The target is bacterial glucose 1-dehydrogenase: MVLKDKVAVVTGASSGMGYVIAAEYAKEGAKVLAVARRAERLENLVKETEGYAGKVVAYAADLSNMDAAEKIIDEAVRQFGKVDILVNNAGIMDDFSPVGQFKNEMLDKIMKVNVNAPFYSSRRAIEAFEKQGSGGSIINIASVAGLYGGRGGAVYVASKHAIVGLTKNTAFHYRDKNIRCNAICPGGIETEVGAGEFMKNVNAEAAQEMYKGIGTMPRQGKSEEIASVALFLASDAASYISGQAIAVDGGWTSY

The starting nanobody, numbered sequentially along its chain: EVQLVESGGGLVQPGGSLRLSCAASGRTSNLLEVGWFRQAPGKGRELVASILIVMFQLYYPDSVEGRFTISRDNAKRMVYLQMNSLRAEDTAVYYCAARVLGKDKKNDYYWGQGTQVTVSS

The two are predicted to dock like this:
């Protein structure tokens, strides 16, 4: 049990990568606060994990609200007495629009969910880690869009680059306190659900431009292939890894 | 041109499950998006699940999220819709649909012929 007696908060846990990360952490002995907008969307996860060495507790939060983003940390402390791991996985995709066509409402929403929420949750997690005195690990699920410019619309790309920057800054400033902060930058993952209303009517011209880069992708990845990296980065096996933005994309973007 | 053939429809009781299949043939190397629509009697076609192949994003409307799952098997050139916890309001003809490179926005989809799903006691 790689995460025996560890306490983790995993956001965006109702489906996709967040679901599998939460399940794998519980399988490895962790007590997990699984966060999604609607608690009923977490029922399958709680039921699937009932026999695991760890456990999953569902928690509803709308992370576009600053108070909610901090309260998920407070709730983990209330439920489990501490927090050791924060996985910032909740995020939404834009409609692929370039900067000149990008609407203000979409810009505001993307920044609130993809940047502000992980910032607030990370700040509160750091406070808890320092108070506890036992270190911690923050794992940010960014994207290859956090490393390169052609894998999303203007604000999604900007938001994922911001998270990579936050990862590096946090790792540097807390390097002497046994606090690690790393980003995973997934490529195309076959079970990822695009969150938010903007996916309903994407900018088709922009999507066609982005398609020019898809031809070098060897295959889609699986959520389990991301969860394995998230498990490793949360574990003591990764004790000398901090401040990294790791592309997990099968070699798609390495050229 | 891509050609799409649906199968797997039928009659099912409320709370039951069905798995729809869509076989894609012809030119599939240029697909931009694949998905499932449904059309109840007297209503327009409604998107119920899609895979946007650019960035590999899945989409579901609120009415089916958590109950329906879209997936694909590229080697077999198949797209699937797993429908769980079926309700009477899910009764409709279900269509497999695809967008391809080179189509303008207004001209959107190639369609299959549809498969009937009926949810009743």
């Amino acid at each position: 049990m790689v995460l025996k007696d560890k306490v983790a908060v995993v956001t965006g846990a109702s489906s996709g990568m967040g679901y599998v990360i939460a399940a794998e952490y519980a399988k490895e002995g962790a007590k997990v606060l699984a966060v999604a907008r609607r608690a009923e969307r977490l029922e399958n996860l709680v039921k699937e994990t009932e026999g695991y060495a760890g456990k999953v507790v569902a928690y509803a939060a709308d992370l576009s609200n600053m108070d909610a983003a901090e309260k998920i940390i407070d709730e983990a402390v209330r439920q489990f007495g501490k927090v050791d791991i924060l996985v910032n996985n909740a995020g939404i995709m834009d409609d692929f629009s370039p900067v000149g066509q990008f609407k203000n409402e979409m810009l505001d929403k993307i920044m609130k969910v993809n940047v502000n929420a992980p910032f607030y949750s990370s700040r509160r997690a750091i406070e808890a880690f320092e108070k506890q005195g036992s270190g911690g690990s923050i794992i940010n699920i960014a994207s290859v869009a956090g490393l390169y410019g052609g894998r999303g619309g203007a604000v999604y790309v900007a938001s994922k680059h911001a998270i990579v920057g936050l990862t590096k800054n946090t790792a540097f400033h807390y390097r002497d306190k046994n606090i690690r902060c790393n980003a995973i930058c997934p490529g195309g993952i076959e079970t990822e659900v695009g969150a938010g209303e903007f996916m309903k009517n994407v900018n088709a011209e922009a999507a066609q431009e982005m398609y020019k880069g898809i031809g070098t992708m060897p295959r889609q990845g699986k959520s389990e292939e991301i969860a394995s990296v998230a498990l490793f980065l949360a574990s003591d096996a990764a004790s000398y890894i901090s401040g990294q933005a790791i592309a997990v994309d099968g070699g798609w973007t390495s050229y | 041109e891509v050609q799409l053939v649906e199968s797997g429809g039928g009659l099912v009781q409320p709370g039951g499950s069905l798995r729809l299949s869509c076989a894609a043939s012809g030119r599939t190397s240029n697909l931009l998006e694949v998905g499932w629509f449904r059309q109840a009697p007297g209503k327009g076609r409604e998107l119920v699940a899609s895979i946007l192949i650019v960035m590999f994003q899945l989409y579901y409307p609120d009415s089916v999220e958590g109950r329906f799952t879209i997936s694909r098997d590229n080697a077999k050139r198949m797209v699937y819709l797993q429908m769980n916890s079926l309700r009477a309001e899910d009764t409709a003809v279900y269509y497999c649909a695809a967008r391809v490179l080179g189509k303008d926005k207004k001209n959107d989809y190639y369609w299959g012929q549809g498969t009937q799903v009926t949810v009743s006691s």

Every structure and outcome here is a computed prediction, not an assay result.

The first mutant changes F to M at position 56 in CDR2, and G to R at 102 and K to N at 103 in CDR3. The starting design has no reliable placement on the target, so these residues have no assignable partners. The mutant is inferior by the score. It also fails to dock convincingly, leaving no contacts to explain the difference, and the starting design remains the parent.

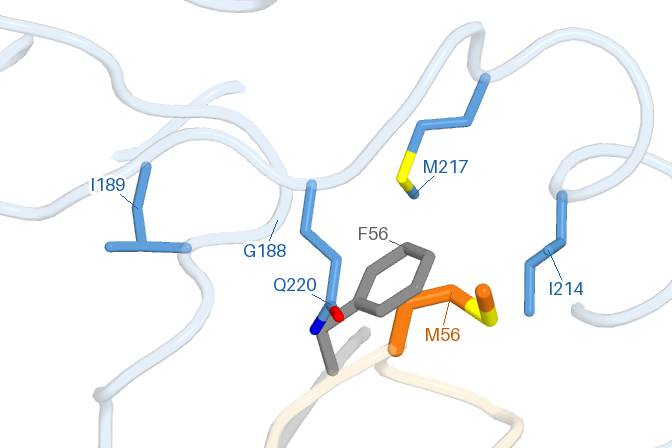
F to M at binder position 56 near target I189, I214, M217 and Q220, with the old side chain gray, the new one orange and target residues blue. Here and below, any dashes link polar atoms that lie close in one sampled model; the text follows the consensus of the predictions, so the two can differ.

Next come E to Q at position 33 in CDR1 and V to F at 54 in CDR2, again without known partners. Predicted affinity rises sharply, and this becomes the parent. Q33 hydrogen-bonds to the backbone of target M199, while F54 lies against A207, Y211 and I214 on a target helix. The larger ring plausibly covers a hydrophobic patch, and the neutral amide may suit a backbone partner better than a carboxylate, but their contributions cannot be separated.

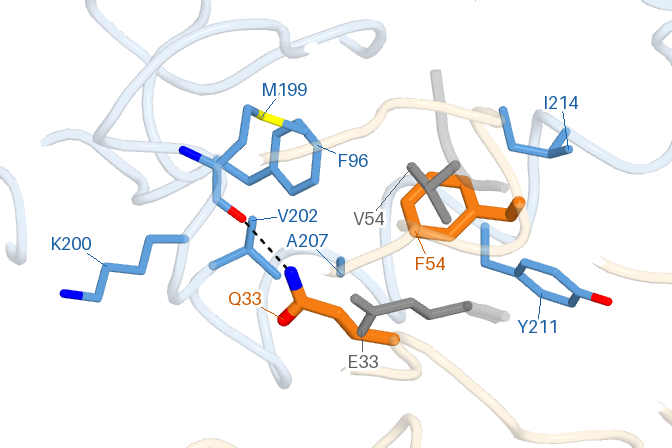
V to F at 54 and E to Q at 33, with target M199, A207, Y211 and I214.

The following mutant changes Y to Q at position 59 and K to Y at 103. Y59 rests against target E197 and K200, and K103 against target E205. The pair is predicted to destabilize the complex severely and is dropped. No convincing pose survives. Losing either the broad aromatic face or the positive charge beside a glutamate could be responsible.

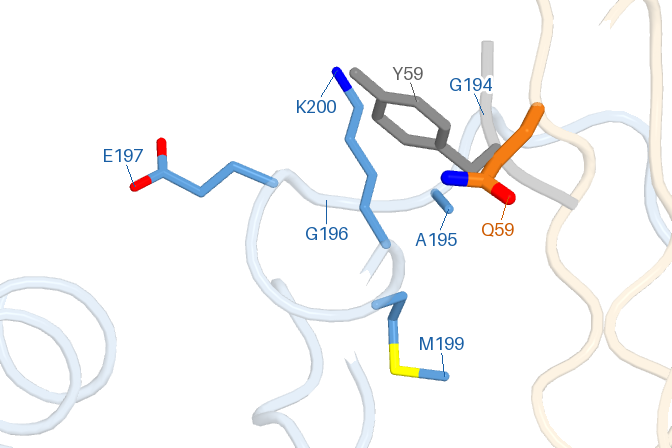
Y to Q at 59, with target G196, E197, M199 and K200.

Another combines F to N at position 56, L to T at 58 and D to Y at 104. F56 touches target Q220; L58 contacts target E192 and V193 and bonds backbone to backbone with A195; D104 has no stable partner. Predicted affinity falls, so the parent stays. N56 only grazes the target, and T58 loses the packing and shifts its backbone bond to G194. Y104 reaches target E205 and binder L52 reaches V202, apparently too little compensation.

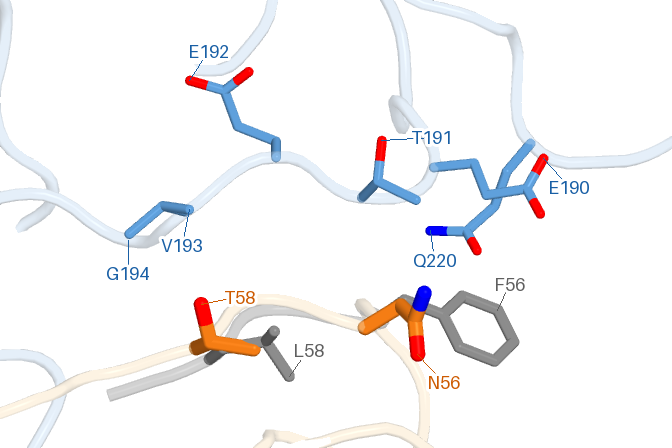
L to T at 58 and F to N at 56, with target E190 through G194 and Q220.

The next edits are F to G at position 56, Q to L at 57 and L to K at 58. F56 and L58 have the contacts just described, and Q57 lies on target A195 and M199. The combination is predicted to be advantageous and becomes the parent. L57 adds target M93, while K58 keeps the A195 backbone bond, hydrogen-bonds to the T191 backbone and forms a salt bridge with E192. Binder L52 and M55 gain V202 and Y211, respectively. G56 hardly touches anything, so the gain probably comes from matching leucine to methionines and lysine to an acidic loop.

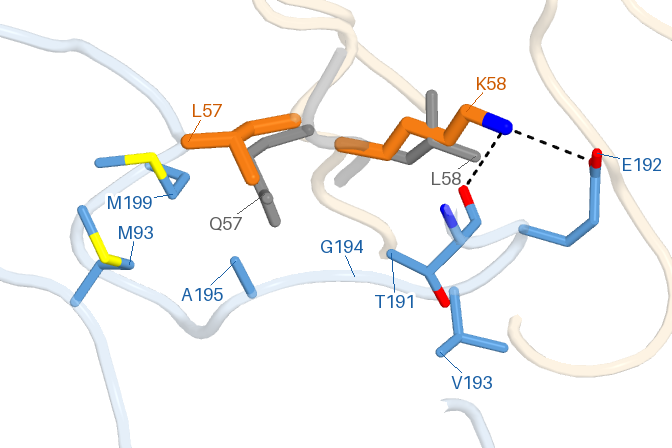
L to K at 58 and Q to L at 57, with target M93, T191, E192, A195 and M199.

Then come F to Y at position 54 and G to D at 102. F54 covers target Y211 and I214, while the G102 backbone hydrogen-bonds with target E205 and Q208. The mutant is about level by the score and is not adopted. Y54 keeps Y211 but not I214, D102 has no lasting contact, and binder L101 leaves A207. Binder L57 picks up target F96, perhaps offsetting these losses.

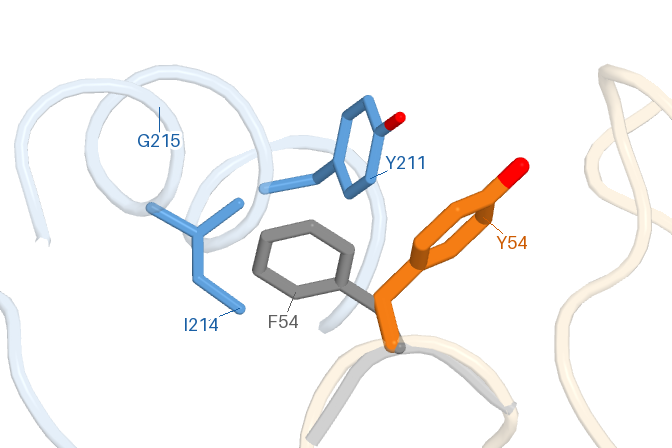
F to Y at 54, with target Y211, I214 and G215.

The next mutant has L to V at position 52, M to L at 55 and G to S at 102. L52 touches target F96 and V202; M55 touches target M210, Y211 and I214, with a backbone bond to Q220; G102 bonds as before. These edits are predicted to be tolerated, without displacing the parent. V52 keeps both partners, L55 keeps I214 and Q220, and S102 keeps Q208. Nearby packing is both gained and lost, suggesting some latitude in hydrophobic side-chain size.

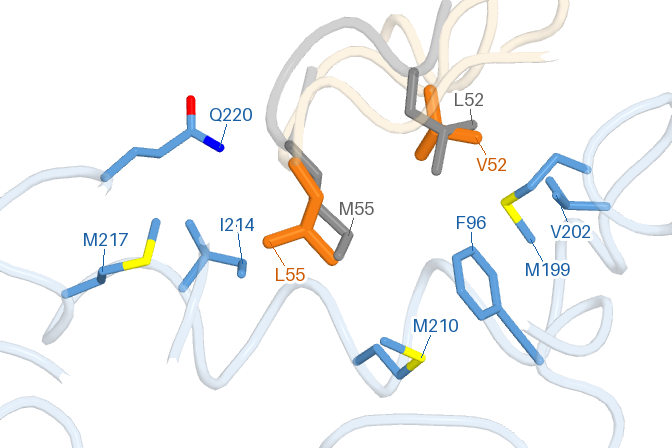
M to L at 55 and L to V at 52, with target F96, V202, M210, I214 and Q220.

Another pairs F to I at position 54 with L to F at 101. F54 sits on target Y211 and I214, and L101 on target A207, Q208 and Y211. Predicted affinity is essentially unchanged, and the parent stays. Both replacements retain those partners, though binder L32 loses A207. This helix seems to accept aliphatic and aromatic side chains alike.

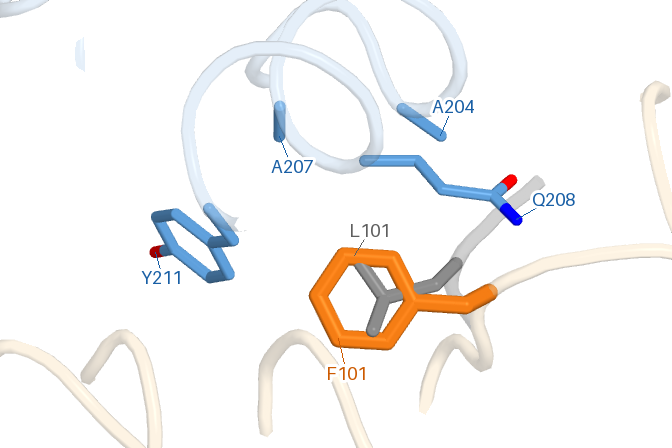
L to F at 101, with target A204, A207, Q208 and Y211.

M to L at position 55 and L to F at 101 now accompany N to E at 107. M55 and L101 contact the helix as above, and N107 hydrogen-bonds to target N201. The set is predicted to be neutral and is not kept. L55 gives up M210, F101 and binder L32 give up A207, and E107 finds no stable partner. Those contacts appear individually dispensable here.

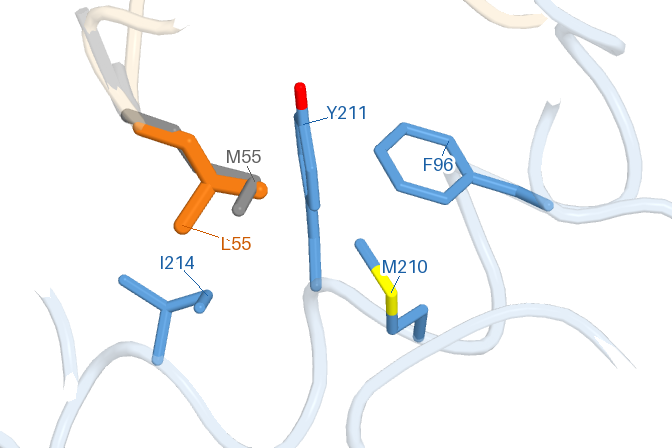
M to L at 55, with target F96, M210, Y211 and I214.

Next are L to W at position 32, Y to H at 59 and N to Y at 107. L32 nestles against target V202, A204, A207 and Y211, Y59 against E197, M199 and K200, and N107 bonds to N201. The mutant is predicted to be damaging and is discarded. H59 keeps its neighbors and adds a bond to the target G196 backbone, and Y107 reaches A204 and E205. However, W32 and binder M55 lose Y211, and binder Q33 and R99 lose hydrogen bonds to M199 and N201. The bulkier rings may be prying the surfaces out of register.

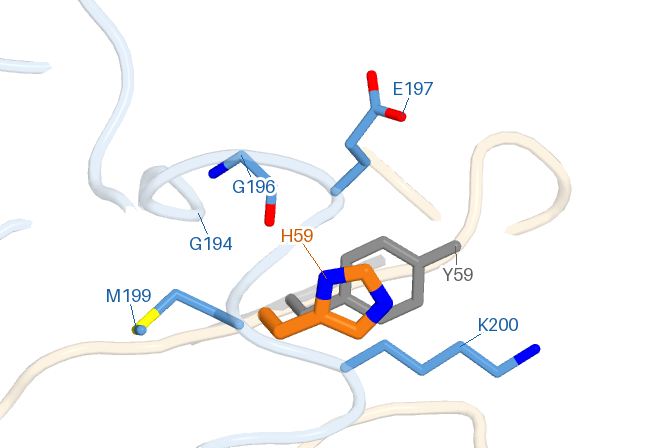
Y to H at 59, with target G196, E197, M199 and K200.

The following mutant combines M to L at position 55, D to T at 104 and Y to R at 109. M55 holds its helix contacts, while D104 merely brushes target A204, and Y109 target K200 and N201. These edits are predicted to stabilize the complex, making this the parent. R109 hydrogen-bonds to N201, T104 remains marginal, and L55 keeps all but M210; binder D62 loses a salt bridge to target R37. Since L55 has appeared in two neutral mutants, the new bond or the more positive CDR3 is the likelier cause, though neither is isolated.

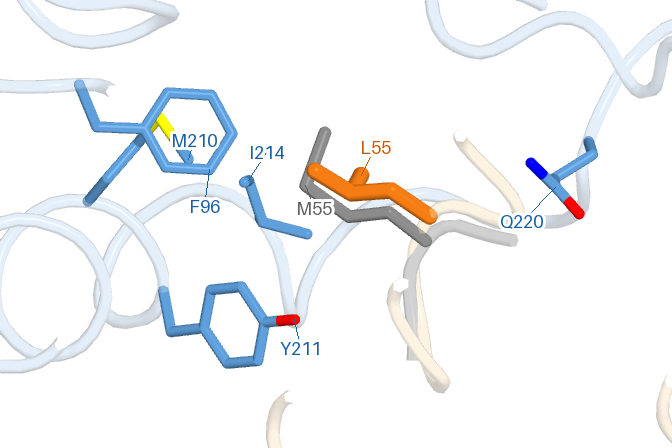
M to L at 55, with target F96, M210, Y211, I214 and Q220.

Then come L to F at position 101, K to D at 103 and K to G at 106. L101 lies on target A207, Q208 and Y211, K103 touches target E205, and K106 has no regular partner. Predicted affinity drops, and the parent stands. D103 leaves E205, F101 loses A207, and binder L32 and F54 shed some packing. F101 was tolerated earlier, so repulsion between the aspartate and E205 is a reasonable suspect.

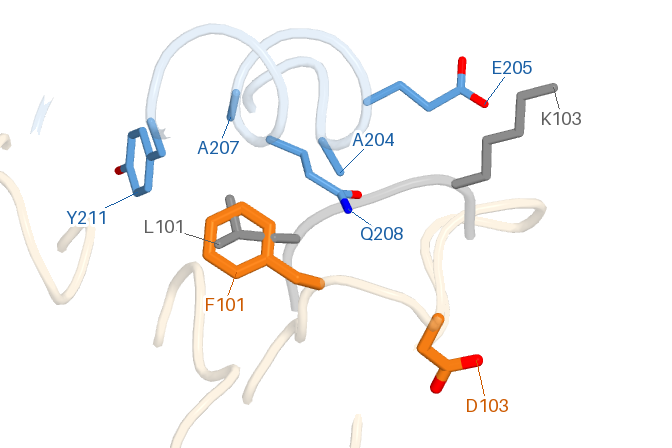
L to F at 101 and K to D at 103, with target E205, A207, Q208 and Y211.

Another changes N to G at position 30 and N to D at 107, neither of which steadily contacts the target in this parent. It is inferior by the score and is set aside. The replacements make no stable contacts either, yet binder L32, E65 and L101 lose packing against target V202, R41 and A207, respectively. The effect looks indirect, and the contacts do not reveal its cause.

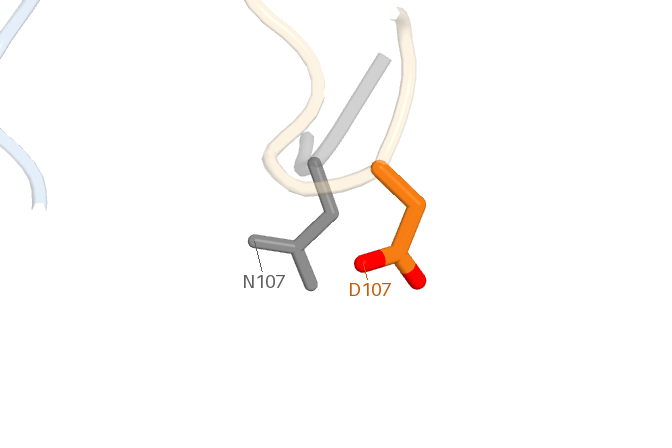
N to D at 107, with no target residue close enough to draw.

N to G at position 30 is next combined with L to F at 101 and K to G at 106. Of the original residues, only L101 engages the target, at A207, Q208 and Y211. The mutant is predicted to destabilize the complex and is not retained. F101 keeps all its partners, but binder F54 loses M217, binder R72 loses its salt bridge to E190, and G102 trades a backbone bond with A204 for one with Q208. The added glycines may loosen the loops.

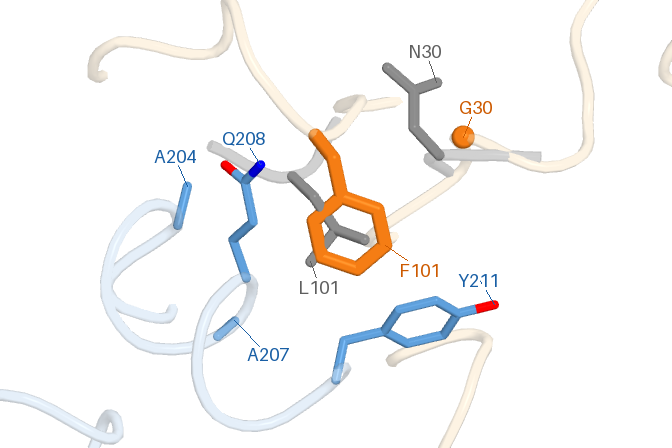
L to F at 101 and N to G at 30, with target A204, A207, Q208 and Y211.

The next mutant carries G to S at position 102, K to D at 103 and N to D at 107. G102 bonds backbone to backbone with target A204, K103 touches target E205, and N107 is unengaged. Predicted affinity falls, leaving the parent in place. S102 and D103 only skim the helix, D107 stays free, and binder E65 loses its salt bridge to target R38. With S102 tolerated earlier, added negative charge near E205 is again a plausible explanation.

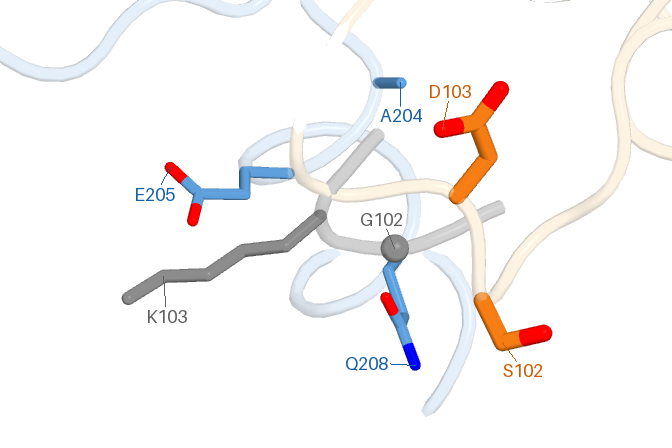
G to S at 102 and K to D at 103, with target A204, E205 and Q208.

The best design thus carries Q33, F54, L55, G56, L57, K58, T104 and R109. It is far superior to the start by the score, although its modelled interface is only moderately confident: EVQLVESGGGLVQPGGSLRLSCAASGRTSNLLQVGWFRQAPGKGRELVASILIFLGLKYYPDSVEGRFTISRDNAKRMVYLQMNSLRAEDTAVYYCAARVLGKTKKNDRYWGQGTQVTVSS

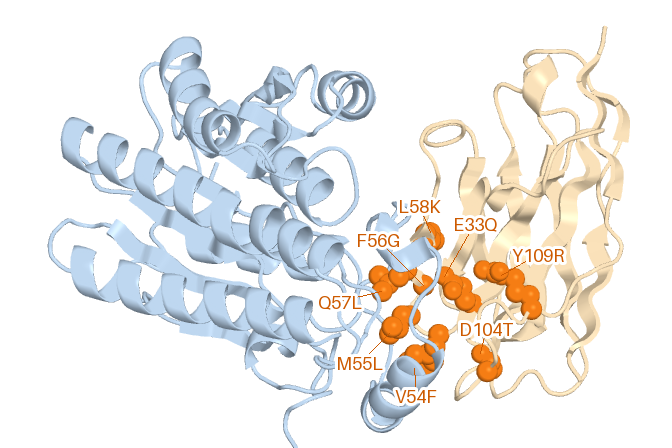
The final complex, with the target pale blue, the binder pale orange and side chains that differ from the start as orange spheres.

The predictions favor hydrophobic side chains at binder positions 32, 54, 55 and 101, covering the target helix around A207, Y211 and I214, and at 52 and 57, against target F96, V202, M93 and M199. Conservative swaps at 52, 54, 55 and 101 can be tolerated. Binder Y59 supplies an aromatic face for target E197 and K200.

Around this core they favor complementary polar groups: binder Q33 toward the target M199 and K200 backbone, R109 toward N201, and positive residues at 58, 72 and 103 beside target E192, E190 and E205. Framework D62 and E65 meet target R38, with E65 also reaching R41. The edits to be wary of, all tested only in combination, are replacing K103 or Y59, threonine at 58, tryptophan at 32, aspartate at 107 and glycine at 30 or 106.